# Sequence changes in a minibinder against a Rha family transcriptional regulator

The target is a Rha family transcriptional regulator from Bacillota.

Target sequence: MKRRRQLTPFGLRVKKRLLDLGITQKEFCREHQIPESRFSEMLSGKKTGLRYQRRVAQLLGISDGWQDESRL

Starting binder sequence: SNMKIGKAIADPYEKDGAVRYAALEITVESRKYPGKIFYVNVDLYRKPSGTVIGRIDIEDEKHNVRYHDVAAPTEAALIAKVRAKVEKEVNQ

Co-folded model of the target and the binder:
Amino acid sequence: MKRRRQLTPFGLRVKKRLLDLGITQKEFCREHQIPESRFSEMLSGKKTGLRYQRRVAQLLGISDGWQDESRL
Amino acid sequence: SNMKIGKAIADPYEKDGAVRYAALEITVESRKYPGKIFYVNVDLYRKPSGTVIGRIDIEDEKHNVRYHDVAAPTEAALIAKVRAKVEKEVNQ
Repeated sequence: MKRRRQLTPFGLRVKKRLLDLGITQKEFCREHQIPESRFSEMLSGKKTGLRYQRRVAQLLGISDGWQDESRL
Repeated sequence: SNMKIGKAIADPYEKDGAVRYAALEITVESRKYPGKIFYVNVDLYRKPSGTVIGRIDIEDEKHNVRYHDVAAPTEAALIAKVRAKVEKEVNQ
């Protein structure tokens, strides 16, 4: 059975925030020059997209989905 | 160049039973353009055997450069391989 992607907790916060602001995902991505496919991959967690998470979180005034550094 | 590692939401790799467990953020200052920073995300997957796979995503990289996923027997070996590859590719 093929896996269907759902939004991550961060992805859900982003979608809810865009709805609250009355802005579509397409409009947001165009305004901030973010490729829609990369945006979708980040919201679904297909790719972690650390910089995009941080940037989007800052633009929307929400916390990002990055967990604190565990080790190196 | 700077590198951070942290936990990532689990997600299956395409094959081999590997599952994502962490991500790396690598930042490299351009030698050609002072002040320009390349941001590189590497998703780390681990096979049941212990082998680690890195999927490299250079957020500022031009689309004409191709990157194959890399593998190594340990996390430390993978990190070293990825660091070397990223430094070479972004500062050519």

All structures and effects on binding described here are computational predictions, not experimental observations.

## Asn41Glu

Asn41Glu is predicted to be advantageous. On binder strand 4, asparagine hydrogen-bonds to the backbone of target Gly49 and Leu50. Glutamate keeps these bonds, adds one to the Thr48 backbone, packs along this target loop and forms a salt bridge with its Lys47. Both reach and negative charge probably help. This mutant becomes the current lead.

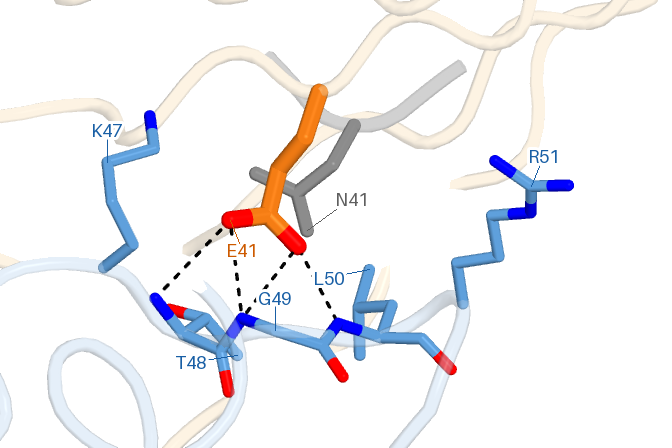
Asn41Glu, with the old side chain gray, the new one orange and target Lys47 through Arg51 blue. Dashes in these pictures mark polar contacts in a single prediction; only those that persist from model to model count as bonds in the text.

## Tyr39Gln

Tyr39Gln, also on strand 4, is predicted to be severely damaging. Either side chain rests against target Arg51, but the binder shifts and its Lys7 loses its contacts with target Glu69. An aromatic face may support the arginine better than a flexible amide does.

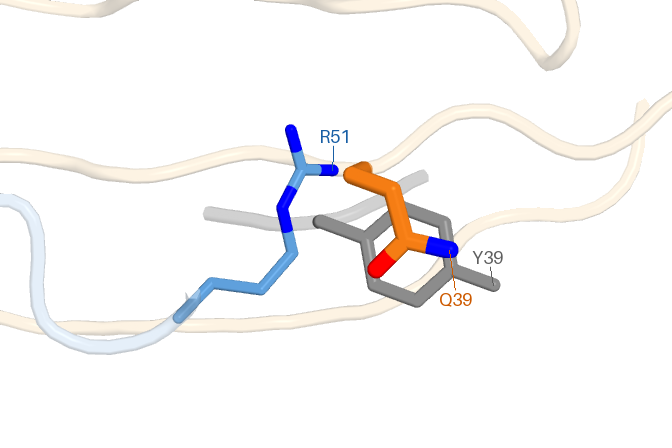
Tyr39Gln beside target Arg51.

## Ala8Tyr + Tyr39His + Arg55Ser + Ile79Leu

Together, these changes are predicted to be highly damaging. Binder Tyr8 gains a hydrogen bond to target Arg54, His39 still meets target Arg51, and Ser55 bonds to target Lys47. Position 79, in the binder's helix, loses a marginal contact with target Leu72. The contacts reveal no clear culprit.

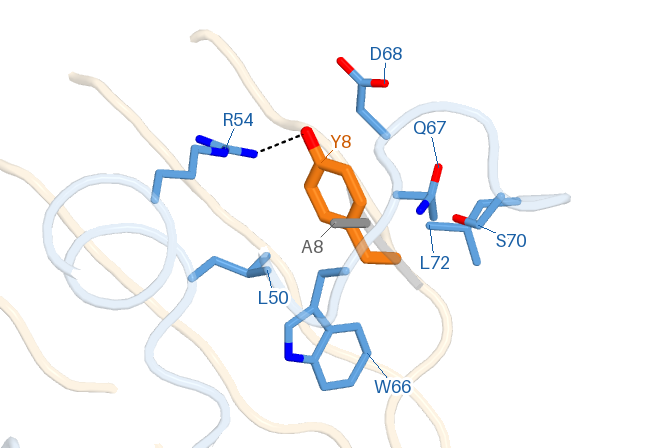
Ala8Tyr among target residues including Leu50, Arg54, Gln67 and Asp68.

## Ala23Val

The prediction for Ala23Val is advantageous. On strand 3, alanine touches target Thr48 and Leu50, whereas valine keeps only Thr48. Elsewhere, binder Arg55 gains a hydrogen bond to the backbone of target Lys46. The branched side chain may seat the target loop more snugly, although the contacts do not establish this. Val23 joins Glu41 in the current lead.

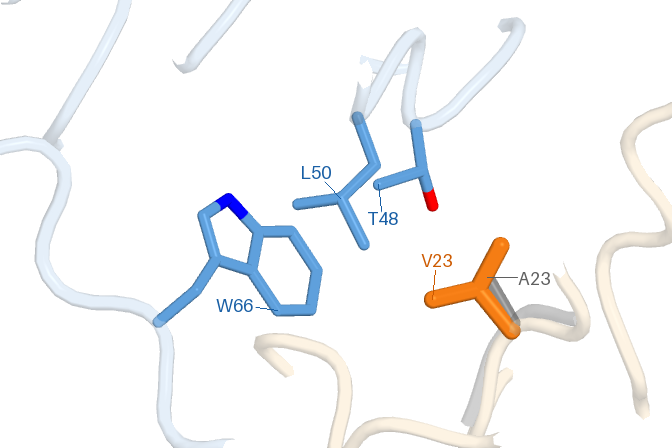
Ala23Val with target Thr48, Leu50 and Trp66.

## Gly6His + Glu25Ser + Asp43Tyr + Val65Trp

This mutant is predicted to be severely damaging and yields no reliable complex. It removes the salt bridges from binder Glu25 to target Arg54 and from binder Asp43 to target Lys47, and adds bulk where Val65 meets target Arg38. Any of these could contribute.

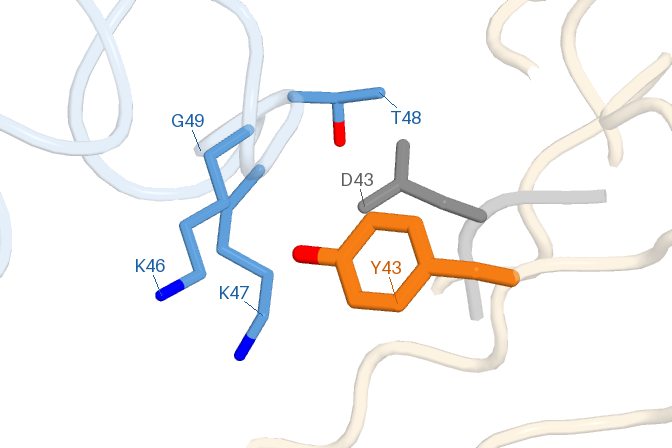
Asp43Tyr with target Lys46 through Gly49.

## Tyr13Phe

Tyr13Phe, on strand 2, is predicted to be strongly damaging. Without its hydroxyl, the ring moves from target Gly45 and Lys46 to Ser44 and Gly45. Binder Arg55 and Glu59 lose hydrogen bonds to target Lys46 and Tyr52, respectively. Since Tyr13 shows no hydrogen bond to the target itself, the cost may lie in this rearrangement.

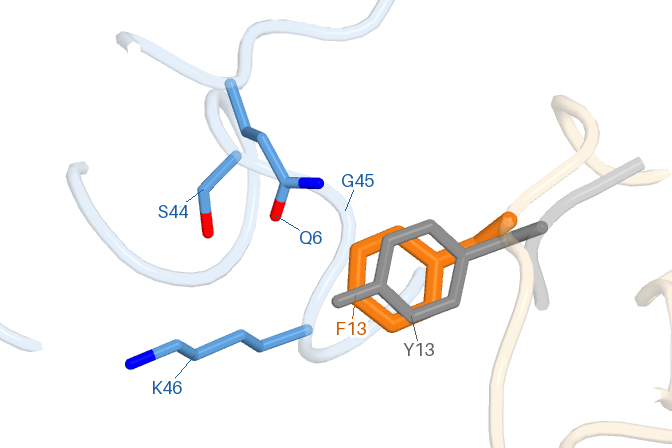
Tyr13Phe near target Gln6, Ser44, Gly45 and Lys46.

## Gly6Arg + Ala8Leu + Arg20Lys + Val65Ser

A highly damaging effect is predicted for this combination. Binder Arg6 pairs with target Asp68 but approaches the like-charged Arg54, while binder Leu8 gains packing. Lys20 lacks the arginine's hydrogen bonds to target Gly45 and Thr48, Ser65 lets go of target Arg38, and the binder shifts. The gains on strand 1 apparently cannot offset the losses.

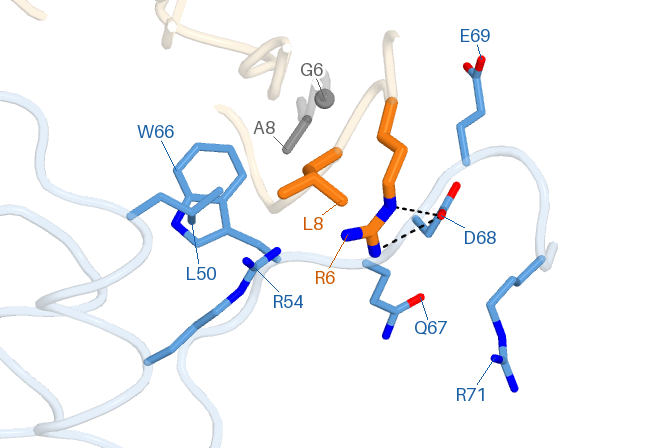
Ala8Leu + Gly6Arg with target residues including Leu50, Arg54, Trp66 and Asp68.

## Asp11Pro

Asp11Pro, in a binder loop, is predicted to be very damaging. Proline packs against target Trp66, which aspartate only grazes, but binder Asp43 loses its packing with target Thr48 and binder Arg55 its bond to target Lys46. Proline's constrained backbone may disturb the fit of the sheet.

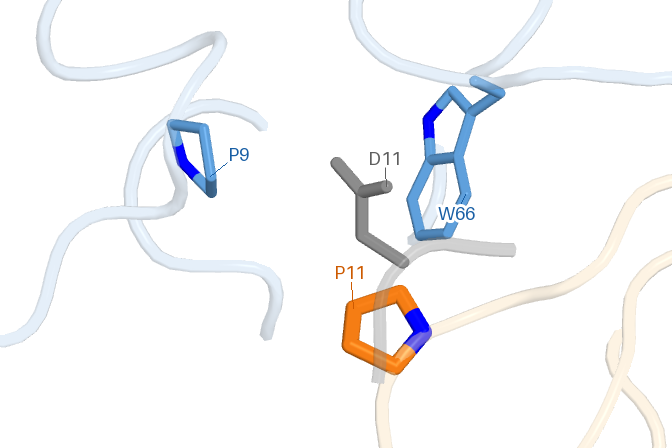
Asp11Pro with target Pro9 and Trp66.

## Tyr39Phe

Tyr39Phe is predicted to be damaging. The ring still lies against target Arg51, while binder Arg55 loses its bond to target Lys46. The penalty is milder than for glutamine in the earlier lead, suggesting that ring and hydroxyl both matter, though no contact explains the hydroxyl's role.

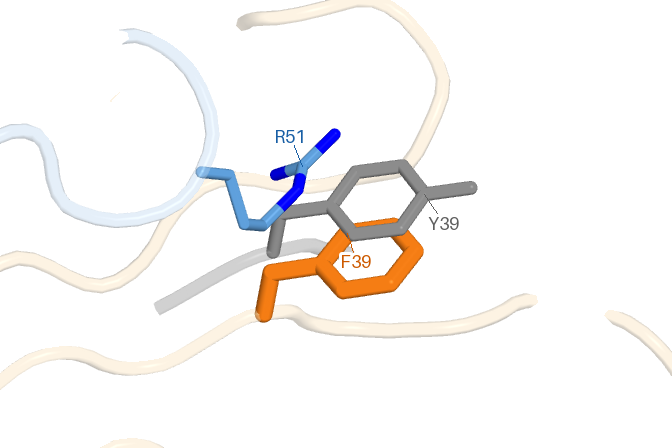
Tyr39Phe beside target Arg51.

## His63Asp

On strand 6, His63Asp is predicted to be severely damaging. Histidine packs against target Pro35 and hydrogen-bonds to target Tyr52. Aspartate only skims them, and binder Asp43 and Arg55 also lose contacts. A negative charge near target Arg51 seems a poor substitute for the ring's shape and reach.

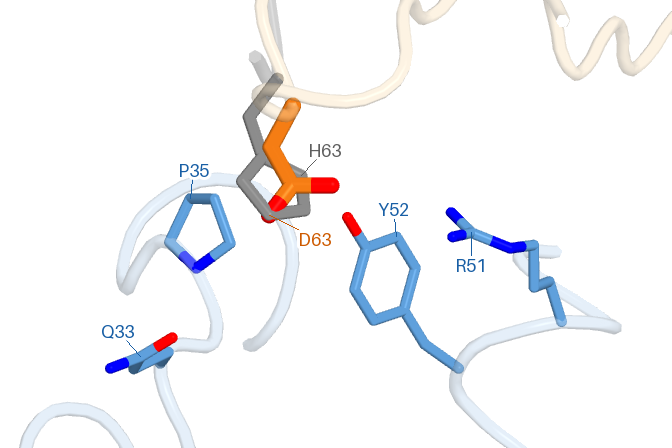
His63Asp with target Gln33, Pro35, Arg51 and Tyr52.

## Ala10Gly + Tyr13Phe + Glu25Lys + Val65Ala

These changes are predicted to be highly damaging, leaving no dependable placement for the binder. Glu25Lys turns the partner of target Arg54 into a like charge, and Val65Ala trims a side chain that touches target Arg38. Repulsion is a plausible cause, but Tyr13Phe already carries a large penalty alone.

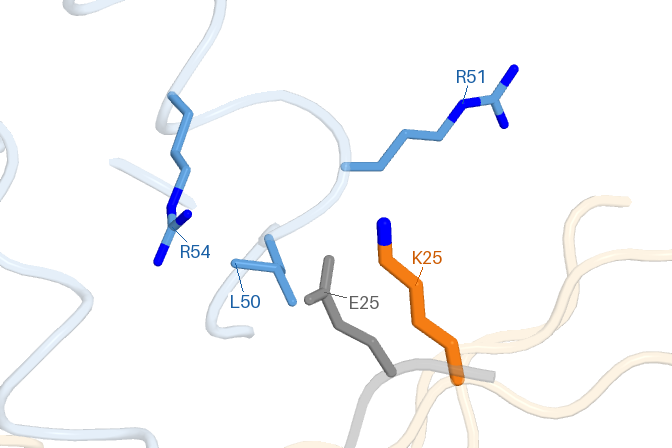
Glu25Lys with target Leu50, Arg51 and Arg54.

## Ile5Leu + Tyr39Trp + Asp43Arg + Val65Asn

The mutant is predicted to be severely damaging, and its binding mode is uncertain. Asp43Arg puts a positive charge where an acid engages target Lys47 and Thr48. The other changes alter side chains resting on target Leu72, Arg51 and Arg38, so the charge reversal cannot be singled out.

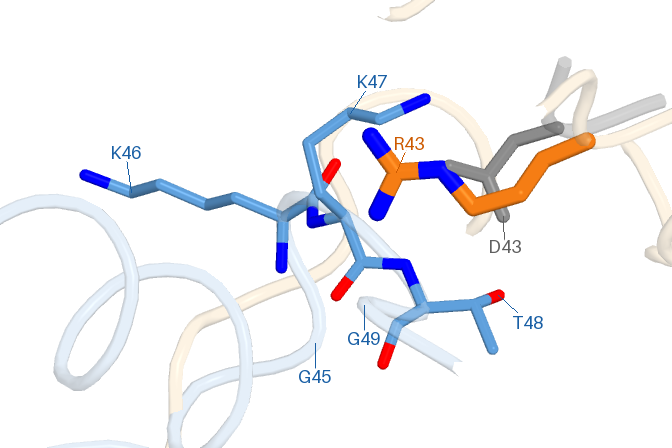
Asp43Arg laid onto the earlier design's pose, with target Gly45 through Gly49.

## Val23Thr

Val23Thr is predicted to be tolerated, with essentially no change in binding. Threonine has valine's branched shape, keeps the packing against target Thr48 and adds a hydrogen bond to it. That bond may only repay the cost of removing water from the hydroxyl. The current lead keeps Val23.

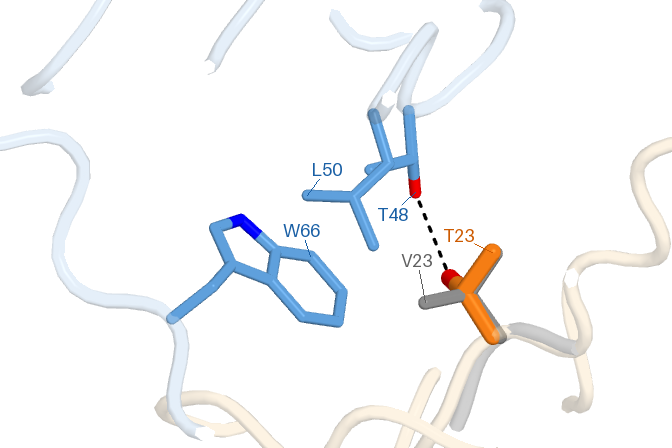
Val23Thr with target Thr48, Leu50 and Trp66.

## Glu41Asp

Shortening the acid with Glu41Asp is predicted to be damaging. Aspartate keeps the hydrogen bond to the backbone of target Leu50 but loses the Lys47 salt bridge, the Gly49 bond and the packing along that loop. Charge is unchanged, so reach appears to be what sets glutamate apart.

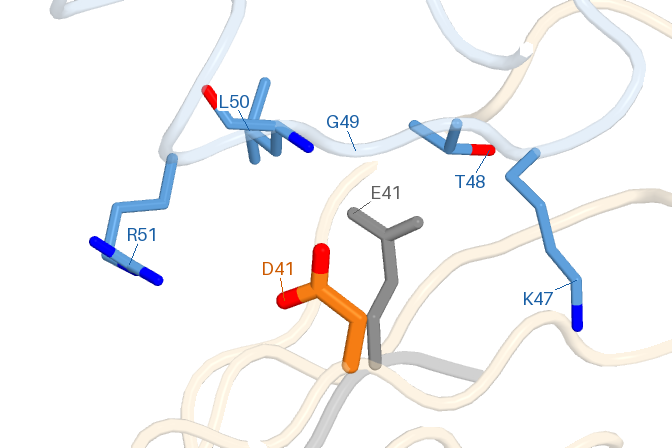
Glu41Asp beside target Lys47 through Arg51.

## Ile9Ala

Ile9Ala is predicted to be strongly damaging. On strand 1, isoleucine packs against target Glu69, whereas alanine merely brushes target Gly65 through Gln67. Binder Asp43, Arg55 and Tyr67 also lose contacts, suggesting that the larger side chain helps position the wider sheet.

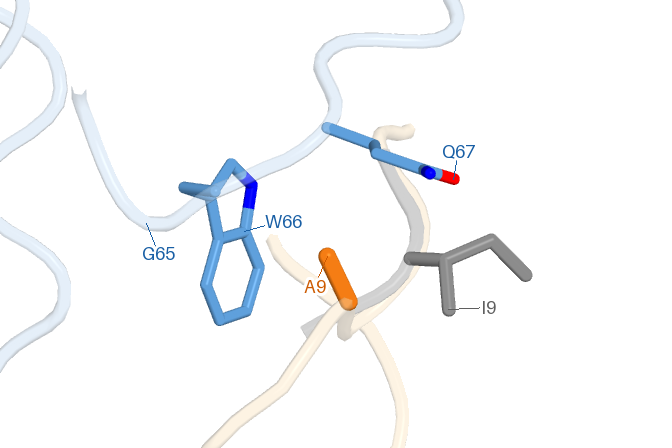
Ile9Ala, with the old binder laid onto the new pose, near target Gly65, Trp66 and Gln67.

## Arg55Asp

The prediction for Arg55Asp, on strand 5, is damaging. Arginine bonds to the backbone of target Lys46 and, through its own backbone, to target Lys47. Aspartate makes neither bond, and binder Asp43 loses its salt bridge to Lys47. Another acid near these lysines apparently upsets the existing network.

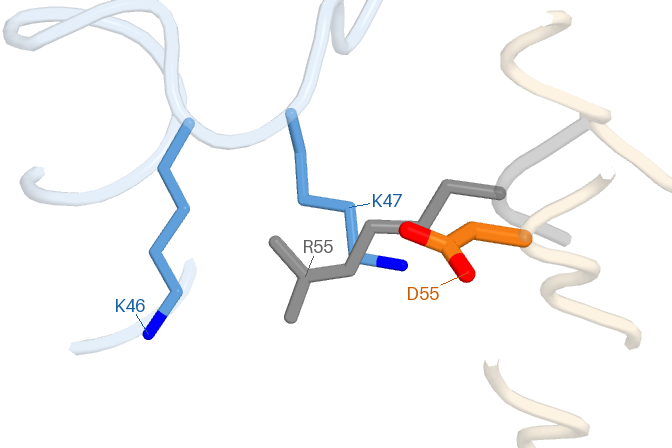
Arg55Asp with target Lys46 and Lys47.

## Ala8Tyr + Tyr13Phe + Lys15Glu + Ala84Lys

This combination is predicted to be advantageous. Binder Tyr8 packs against target Leu50, which alanine hardly reaches, and Phe13 stays on target Gly45 and Lys46, unlike in the single mutant. Binder Glu15 only grazes Lys46 but may offer a favorable charge, while Lys84 has no stable target contact. No change can be credited individually, and the contrast with Tyr13Phe alone suggests that context matters. All four enter the current lead.

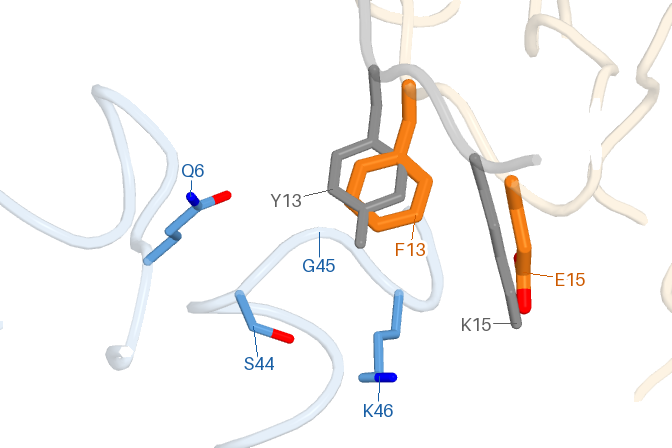
Tyr13Phe + Lys15Glu near target Gln6, Ser44, Gly45 and Lys46.

## Tyr8Ser + Phe13Ser + Asp43Leu + Tyr67Met

A severely damaging outcome is predicted for these changes, with no credible bound structure. They remove the rings lying on target Leu50, Gly45 and Lys46, the acid paired with target Lys47, and the tyrosine that hydrogen-bonds to target Arg38 and target Glu41. Their separate costs are unresolved.

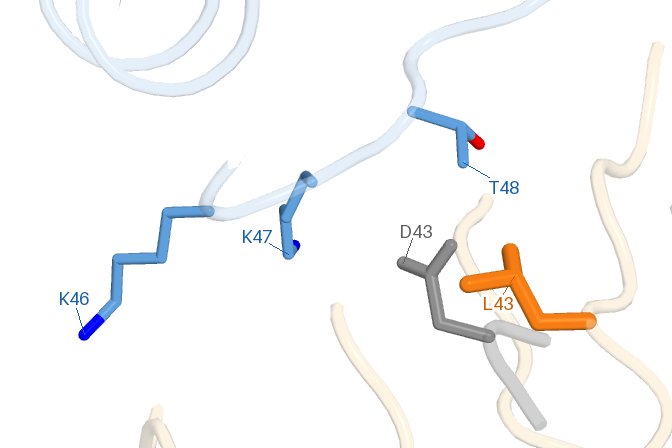
Asp43Leu with target Lys46, Lys47 and Thr48.

## Ile9Thr + Phe13Glu + Val23Thr + Arg55Lys

This mutant is predicted to be damaging. Binder Glu13 gives up the ring's packing on target Gly45 and Lys46, Lys55 loses the bond to the Lys46 backbone, and Thr9 loses a faint contact with target Trp66. Binder Glu41 also loses its salt bridge to target Lys47. Val23Thr is tolerated alone in the earlier lead, so the other changes are likelier causes.

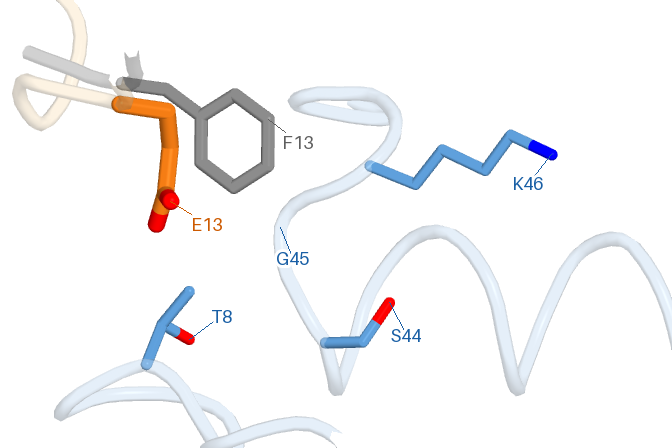
Phe13Glu near target Thr8, Ser44, Gly45 and Lys46.

## Asn41Glu + Ala23Val + Ala8Tyr + Tyr13Phe + Lys15Glu + Ala84Lys

The best design overall carries these six changes and is predicted to bind far better than the starting binder.

Final binder sequence: SNMKIGKYIADPFEEDGAVRYAVLEITVESRKYPGKIFYVEVDLYRKPSGTVIGRIDIEDEKHNVRYHDVAAPTEAALIAKVRKKVEKEVNQ

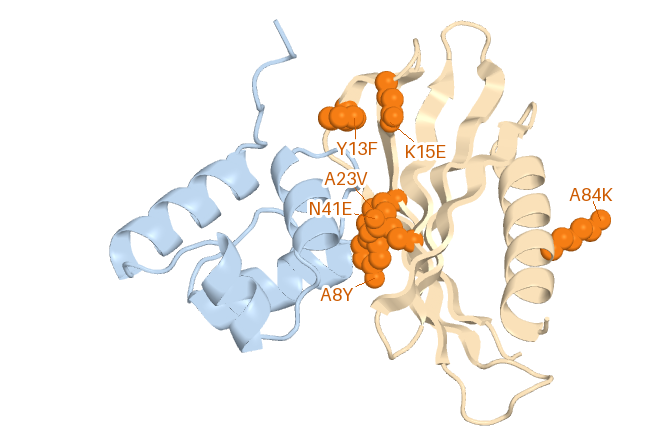
The final complex, with the target pale blue, the binder pale orange and side chains that differ from the start as orange spheres.

## What the target wants from a binder

The predictions favor a sheet that grips the target from Gly45 to Leu50. Binder Glu41 and Asp43 pair with target Lys47 and hydrogen-bond to the neighboring backbone, with glutamate preferred at 41 over the shorter asparagine or aspartate. Binder Arg20 and Arg55 bond to the backbone of the same loop. A small branched residue, valine or threonine, suits position 23 against target Thr48. An aromatic ring suits position 13 against target Gly45 and Lys46, although phenylalanine is favored only in combination with other changes.

Around this core, the modelled interface sets binder Glu25, Asp57 and Glu59 against the target's basic residues, including Arg38, Arg51 and Arg54. It favors tyrosine at 39 on target Arg51, histidine at 63 by target Pro35 and Tyr52, and isoleucine over alanine at 9. Binder Tyr8 covers target Leu50, while binder Val65 and Tyr67 engage target Arg38.

The predictions argue against shortening these side chains, placing an acid at 55 or putting proline at 11. Replacing the acids at 25 and 43 also looks unfavorable, though that evidence comes only from combined changes. Extra packing at the edge is not expected to help when it loosens the hold on the target's Lys46 to Thr48 segment.